# Designing a minibinder against a four helix bundle protein from Candidatus Shapirobacteria

Target sequence: MTERYNLVERVEKLGKSIISFAKQIPKNTITLPLISQFIRAGTSIGANYCEADDAESRNDYIHKVGIAKKEAREAMYWTKMLVEAEPKLKNEALVIYQEAKEVNLIMNAIIIF

Starting binder: LVTKAEMVVRTLRDVKLVMPDISEEKFQEADKMIVSQIFNGSSDDDDDDEDDEEFFDDAEEEQ

The two are predicted to dock like this:
Amino acid sequence: MTERYNLVERVEKLGKSIISFAKQIPKNTITLPLISQFIRAGTSIGANYCEADDAESRNDYIHKVGIAKKEAREAMYWTKMLVEAEPKLKNEALVIYQEAKEVNLIMNAIIIF
Amino acid sequence: LVTKAEMVVRTLRDVKLVMPDISEEKFQEADKMIVSQIFNGSSDDDDDDEDDEEFFDDAEEEQ
């Protein structure tokens, strides 16, 4: 049934984890714009990879994976910014950061190899 | 939260799953790239990843 593993489920879970983490962040004039960017980038990973999963050509597939890869790198960046704003949440943020980094590297491998 | 070694294993597992026809030679190249980016933090093509090293060092203290 699910023996044909694909990355879609992993990136969907990452997006949900990003939303759940964002709910924990205190909201103020500093964090609100960071949260907005974090959520956009983090949920775009899965959105773009789902489009890649439905691609009709290899070139289209690689292009959309490249977009998702960039979004994963951007989500890593915003995670670091959020930790600067709320250092108390670093341990929770590290979980998100590791997952986004792994996803970014998987997508990089898809593009290169 | 996992160790850097576990990150490498999980990442390579998924690389093989998404690209099951990848040649052994290319898979070994992917292995080297992934190990380098996870353990060293330096990227082969990035503009600046030294922040990754500091961020990940704290992660390894998590048992």

Nothing here was measured: all structures and effects on binding are a model's predictions.

## Step 1: M7S + Q37A

Binder Met7, in helix 1, lies against target Gln98 and Glu102. Binder Gln37, in helix 2, touches target Leu105 and makes a backbone hydrogen bond with Lys101. What if both shrink?

Prediction: The pair is advantageous and is carried forward. Binder Ser7 and Thr11 now hydrogen-bond to target Glu102, while Ala37 keeps its predecessor's contacts. Hydroxyls may suit that carboxylate better than methionine does, though either substitution could be responsible.

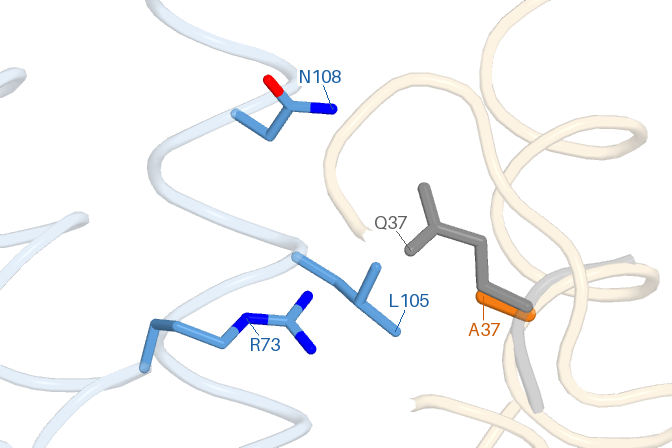
Q37A near target Arg73, Leu105 and Asn108, with the old side chain gray, the new one orange and target residues blue. Throughout, dashed lines are the polar contacts of just the one model drawn; the text follows the consensus of the predictions, so the two can differ.

## Step 2: S7M + D57E

Binder Ser7 bonds to target Glu102, while loop residue Asp57 has no lasting partner. How do methionine and glutamate compare?

Prediction: Binding is reduced. Met7 touches target Gln98, Lys101 and Glu102, but both hydroxyl bonds to Glu102 disappear. Since Glu57 makes no steady contact, position 7 is the likelier cause.

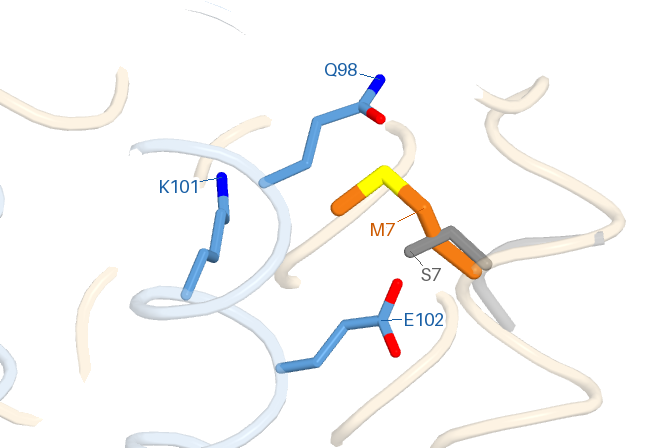
S7M beside target Gln98, Lys101 and Glu102.

## Step 3: V2F + D52T

Binder Val2 makes a backbone hydrogen bond with target Gln98, and loop residue Asp52 engages target Tyr97 and Lys101. Do these side chains matter?

Prediction: The substitutions are tolerated but not kept. Phe2 retains the bond and rests on Gln98. Thr52 only grazes the target, but binder Glu53 takes over the salt bridge to Lys101, perhaps compensating.

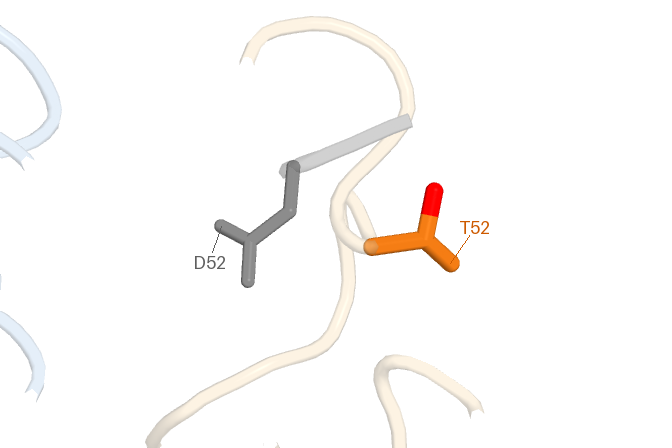
D52T, with the old binder superimposed on the new pose and no target residue near enough to draw.

## Step 4: L1F + I38Y

Binder Leu1 covers target Leu94, Val95 and Gln98, and Ile38 in helix 2 meets target Leu105. What do aromatic rings do here?

Prediction: The calculation strongly disfavors them. Both keep the old partners, and Tyr38 adds target Lys101, but binder Thr11, Met33 and Phe55 lose contacts. One or both rings may be too bulky for the surrounding fit.

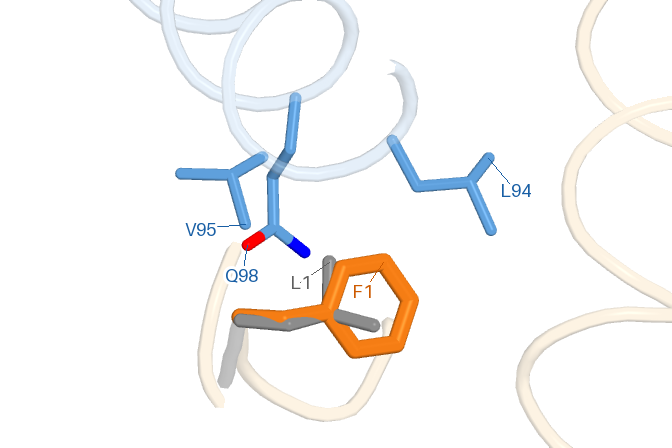
L1F beside target Leu94, Val95 and Gln98.

## Step 5: V2T + R10A

Binder Val2 bonds through its backbone to target Gln98. Binder Arg10, in helix 1, forms salt bridges with target Glu99 and Glu102 but sits near the target's own Arg10. Is removing its charge worthwhile?

Prediction: The pair is computed to be unfavorable. Thr2 adds a hydrogen bond to Gln98, but Ala10 scarcely reaches Glu102. The lost salt bridges probably outweigh any relief from repulsion.

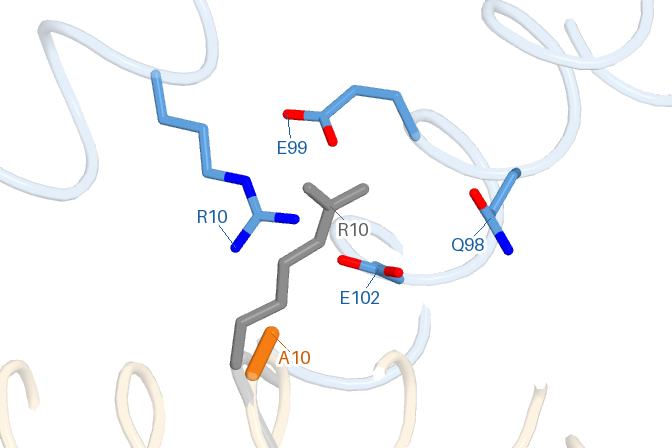
R10A near target Arg10, Gln98, Glu99 and Glu102.

## Step 6: I22V + D48F

In the binder's loops, Ile22 only brushes target Phe113 and Asp48 has no stable contact. Are they free to change?

Prediction: Together, the substitutions are severely damaging. The model cannot place this binder with confidence, so contacts offer no explanation.

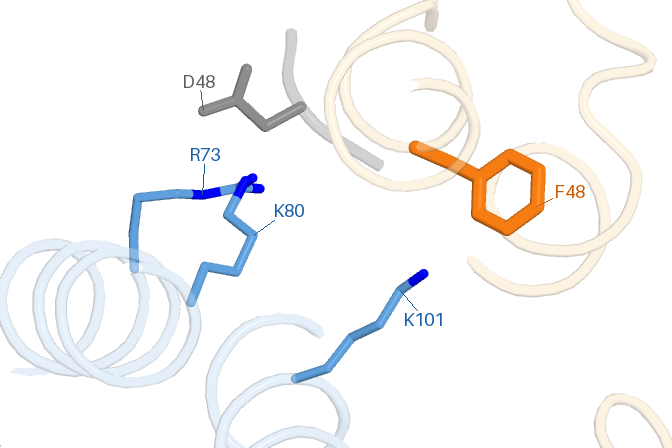
D48F, with the variant superimposed on the earlier pose, near target Arg73, Lys80 and Lys101.

## Step 7: E29Q + K32A

In binder helix 2, Glu29 leans on target Phe113 and Lys32 has no regular partner. What follows from neutralizing both?

Prediction: Binding is unchanged, and the pair is not kept. Gln29 still meets Phe113, a contact that apparently needs no charge, and Ala32 remains unengaged.

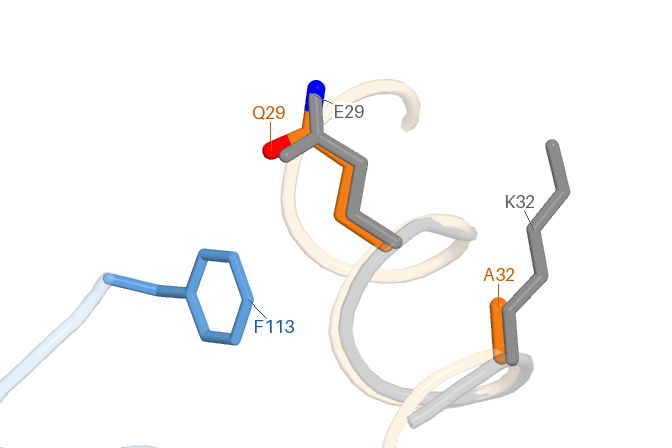
E29Q and K32A with target Phe113.

## Step 8: D45N + F55Y

In the binder's tail, Asp45 forms a salt bridge with target Arg73, and Phe55 sits among target Lys80, Lys90, Leu94 and Tyr97. How do close relatives fare?

Prediction: They are tolerated, though not adopted. Asn45 loses the bridge and Tyr55 touches only target Val83, while binder Phe56 moves onto Lys80. The tail seems able to rearrange at little cost.

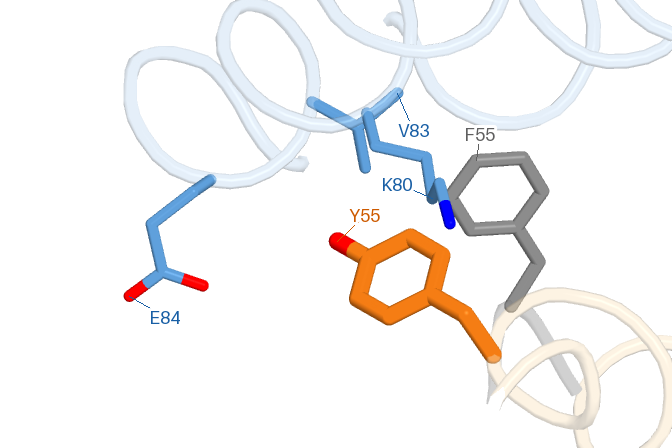
F55Y near target Lys80, Val83 and Glu84, with the old binder superimposed on the new pose.

## Step 9: K26E + F56L

Binder Lys26, in helix 2, rests on target Phe113, and Phe56 on target Leu94. What do a reversed charge and a smaller hydrophobe do?

Prediction: Binding is unchanged, so neither is retained. Glu26 still touches Phe113, suggesting that the sign of the charge matters little. Leu56 settles on target Tyr97 and Gln98.

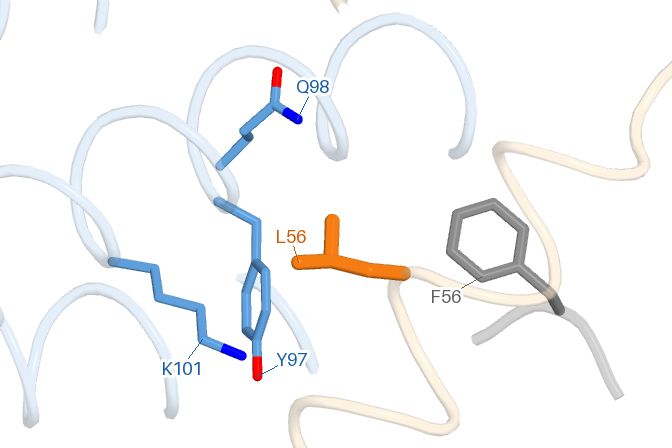
F56L near target Tyr97, Gln98 and Lys101, with the old binder superimposed on the new pose.

## Step 10: M19F + D46G

Binder Met19, between the helices, covers target Ala109 and Ile110, while Asp46 has no steady contact. What about phenylalanine and glycine?

Prediction: The pair is computed to be highly unfavorable. Phe19 trades Ala109 for target Phe113, which binder Met33 no longer touches. The rigid ring may crowd this patch, although Gly46, still without a partner, could contribute by loosening the tail.

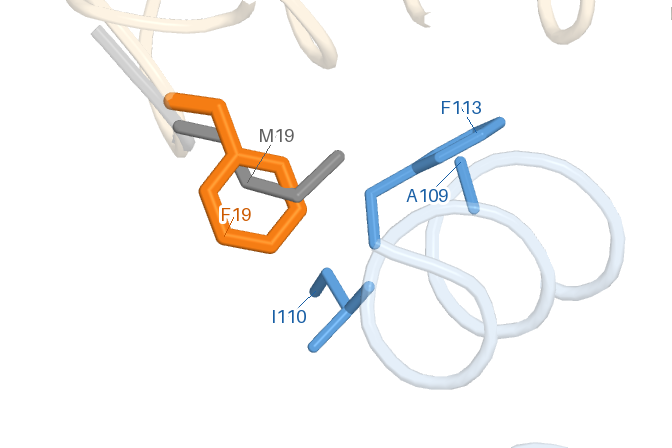
M19F beside target Ala109, Ile110 and Phe113.

## Step 11: E29Q + F56Q

Binder Glu29 contacts target Phe113, and Phe56 contacts target Leu94. What happens with glutamine at both?

Prediction: Binding is improved, and this becomes the best design so far. The pose shifts: Gln29 stays on Phe113, Gln56 only skims target Tyr97 and Lys101, and binder Met33 exchanges target Asn108 for Ile112. E29Q was neutral in step 7, which hints at F56Q without isolating it. The contacts give no clear reason for the gain.

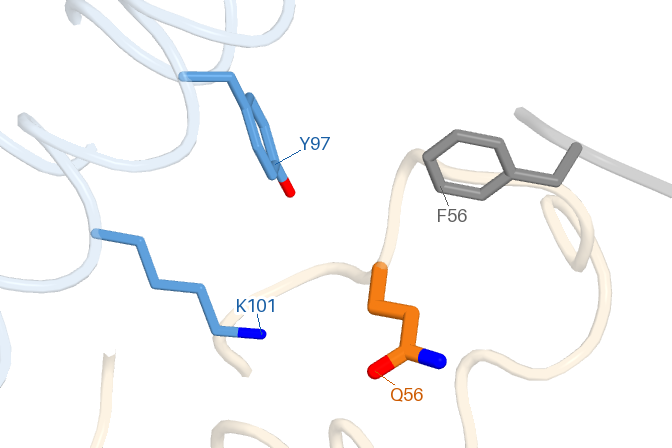
F56Q near target Tyr97 and Lys101, with the old binder superimposed on the new pose.

## Step 12: V15I + F55W

Binder Val15, in helix 1, fits against target Ile106 and Ala109. Binder Phe55 now contacts target Lys80, Val83, Leu94 and Tyr97. Is there room for larger residues?

Prediction: Both are tolerated, without being kept. Despite a shifted pose, each retains its partners, and Trp55 adds target Thr79. Isoleucine may fit because, like valine, it branches at the beta carbon.

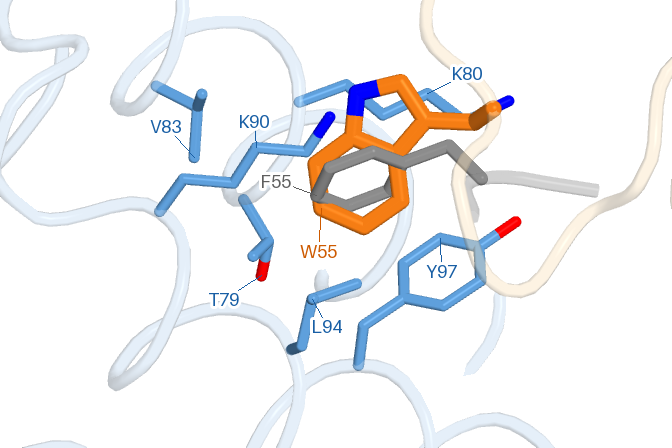
F55W among target Thr79, Lys80, Val83, Lys90, Leu94 and Tyr97.

## Step 13: V2P + V15M

Binder Val2 bonds through its backbone to target Gln98, and Val15 meets target Ile106 and Ala109. Can proline and methionine stand in?

Prediction: Binding is sharply reduced. The pose moves, and Pro2, which lacks a backbone NH, touches Gln98 without the bond. Met15 keeps Ala109, but both it and binder Asp14 lose Ile106. Either disruption could account for the drop.

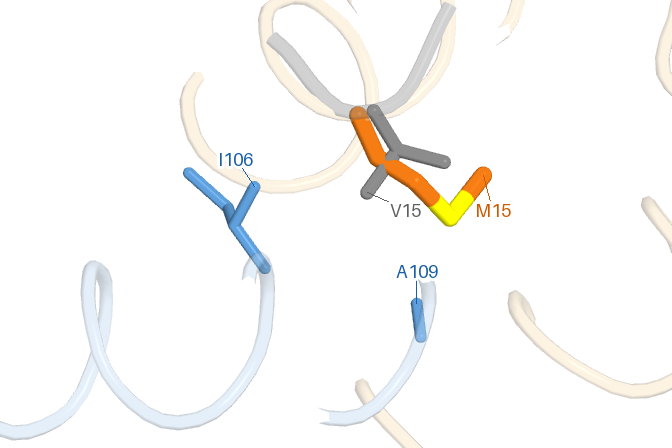
V15M beside target Ile106 and Ala109.

## Step 14: D14A + E62Q

Binder Asp14, in helix 1, hydrogen-bonds to target Tyr5, pairs with target Arg10 and touches Ile106. Binder Glu62 has no lasting contact. Are these acids needed?

Prediction: The calculation is indifferent, and the pair is set aside. In a shifted pose, Ala14 keeps only Ile106 and Gln62 stays free. Asp14's polar contacts may barely repay the cost of shedding water.

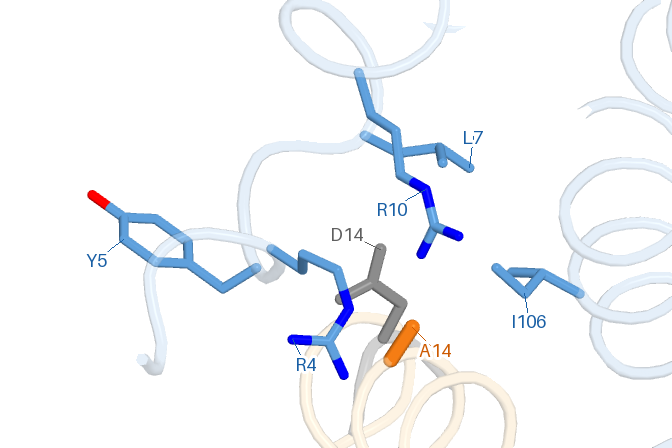
D14A near target Arg4, Tyr5, Leu7, Arg10 and Ile106.

## Step 15: T3L + V15L

Binder Thr3 grazes target Gln98, while Val15 sits on target Ile106 and Ala109. How does leucine do at each?

Prediction: The pair is strongly disfavored by the calculation. The binder shifts, Leu3 finds no partner, and binder Leu1 and Val2 let go of Gln98. Leu15 loses Ile106, as methionine did. This suggests that position 15 needs beta branching, though the disturbed N-terminus may share the blame.

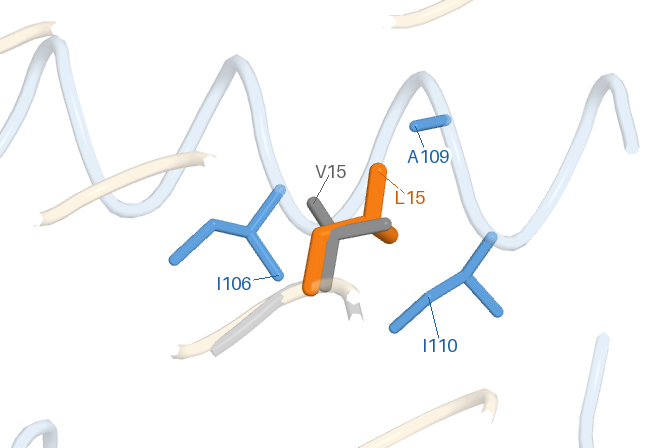
V15L beside target Ile106, Ala109 and Ile110.

## Step 16: V2Y + E24D

Binder Val2 makes its backbone bond with target Gln98, and Glu24 in helix 2 has no steady partner. What do tyrosine and aspartate change?

Prediction: Binding is unchanged, and neither is carried forward. Tyr2 keeps the bond and lies against Gln98, while Asp24 stays unengaged. As in step 3, the backbone seems to matter more than the side chain.

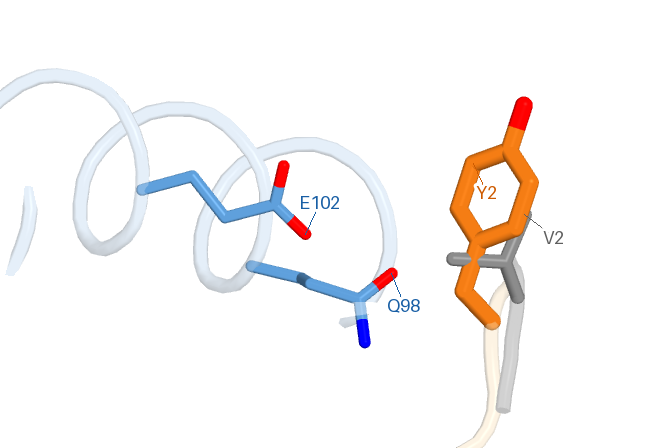
V2Y near target Gln98 and Glu102.

## Step 17: F55L + D57Y

Binder Phe55 contacts target Lys80, Val83, Leu94 and Tyr97, and Asp57 now forms a salt bridge with Lys80. Does the tail depend on this ring and charge?

Prediction: The substitutions are tolerated but left behind. Leu55 keeps the same partners, so an aliphatic group appears sufficient. Tyr57 gives up the bridge at no evident cost.

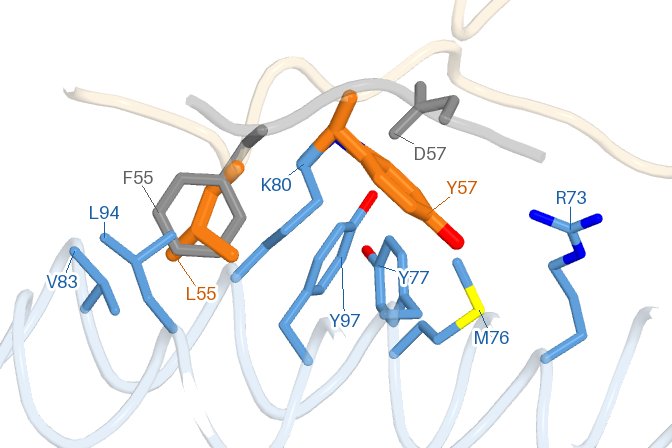
F55L and D57Y near target Arg73, Met76, Tyr77, Lys80, Val83, Leu94 and Tyr97.

## Step 18: L1M + D51S

Binder Leu1 covers target Leu94, Val95 and Gln98, while Asp51 hardly reaches target Lys80. What is the effect of methionine and serine?

Prediction: The pair is computed to be neutral and is not kept. The pose shifts, Met1 loses Val95 and Ser51 makes no steady contact. Flexible methionine probably covers enough of leucine's patch.

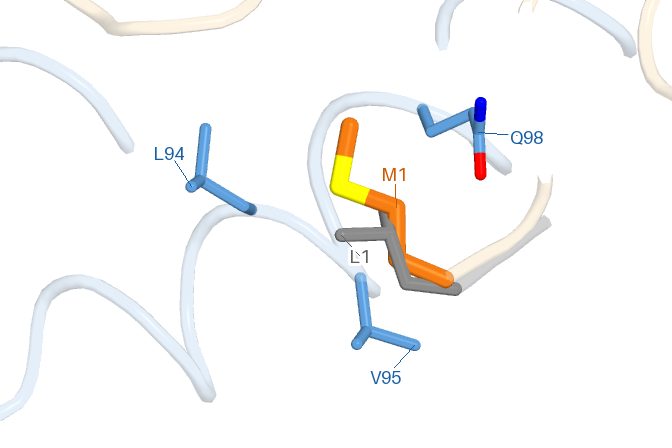
L1M beside target Leu94, Val95 and Gln98.

## Step 19: K26I + D57S

Binder Lys26 lies on target Phe113, and Asp57 pairs with target Lys80. What if both lose their charge?

Prediction: The pair is damaging. Ile26 keeps Phe113, Ser57 loses the bridge, and in the shifted pose binder Met33 leaves target Ile112. Losing that bridge was tolerated in step 17, so the cause may be isoleucine, which favors helices less than lysine does. The contacts do not settle it.

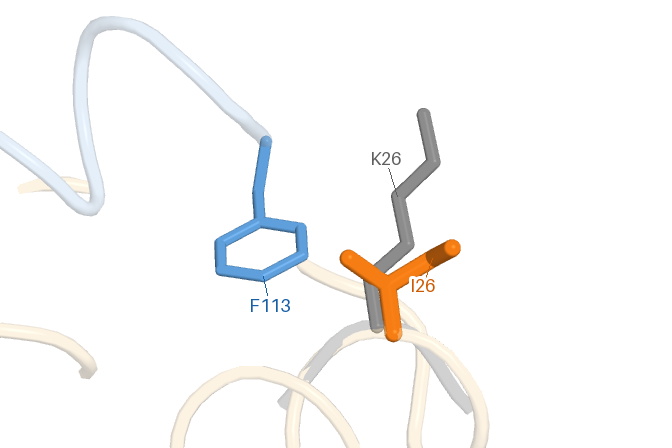
K26I beside target Phe113.

## The final design

The best design overall comes from step 11 and carries M7S + E29Q + Q37A + F56Q. Its predicted binding is greatly improved over the start, with a confidently modelled interface.

Final binder: LVTKAESVVRTLRDVKLVMPDISEEKFQQADKMIVSAIFNGSSDDDDDDEDDEEFQDDAEEEQ

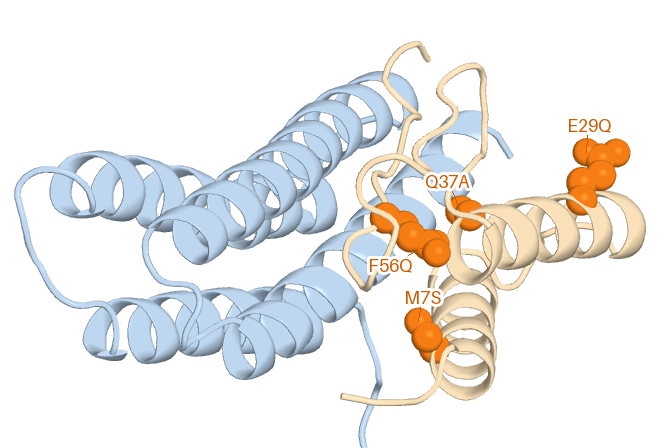
The final complex, with the target pale blue, the binder pale orange and side chains that differ from the start as orange spheres.

## What this target wants

Because substitutions came in pairs, preferences at single positions are inferences. The predictions favor compact hydrophobic coverage of target Leu105, Ile106, Ala109, Ile110 and Phe113. On the binder, that means valine or isoleucine at 15, flexible methionine at 19, and aliphatic residues such as Val18, Met33, Ile34, Ala37 and Ile38.

Target Glu99 and Glu102 are best served by binder Arg10, with a small hydroxyl at 7 beside Glu102. Leucine or methionine at binder position 1 suits target Leu94, and position 2 should keep its backbone bond to target Gln98. The tail is more forgiving: position 55 accepts leucine or an aromatic, and the best design has polar glutamine at 56.

The predictions argue against proline at binder position 2, alanine at 10, leucine or methionine at 15, and rings at 1, 19 or 38. They also advise caution with I22V + D48F and K26I + D57S, whose contacts give little warning of their predicted cost.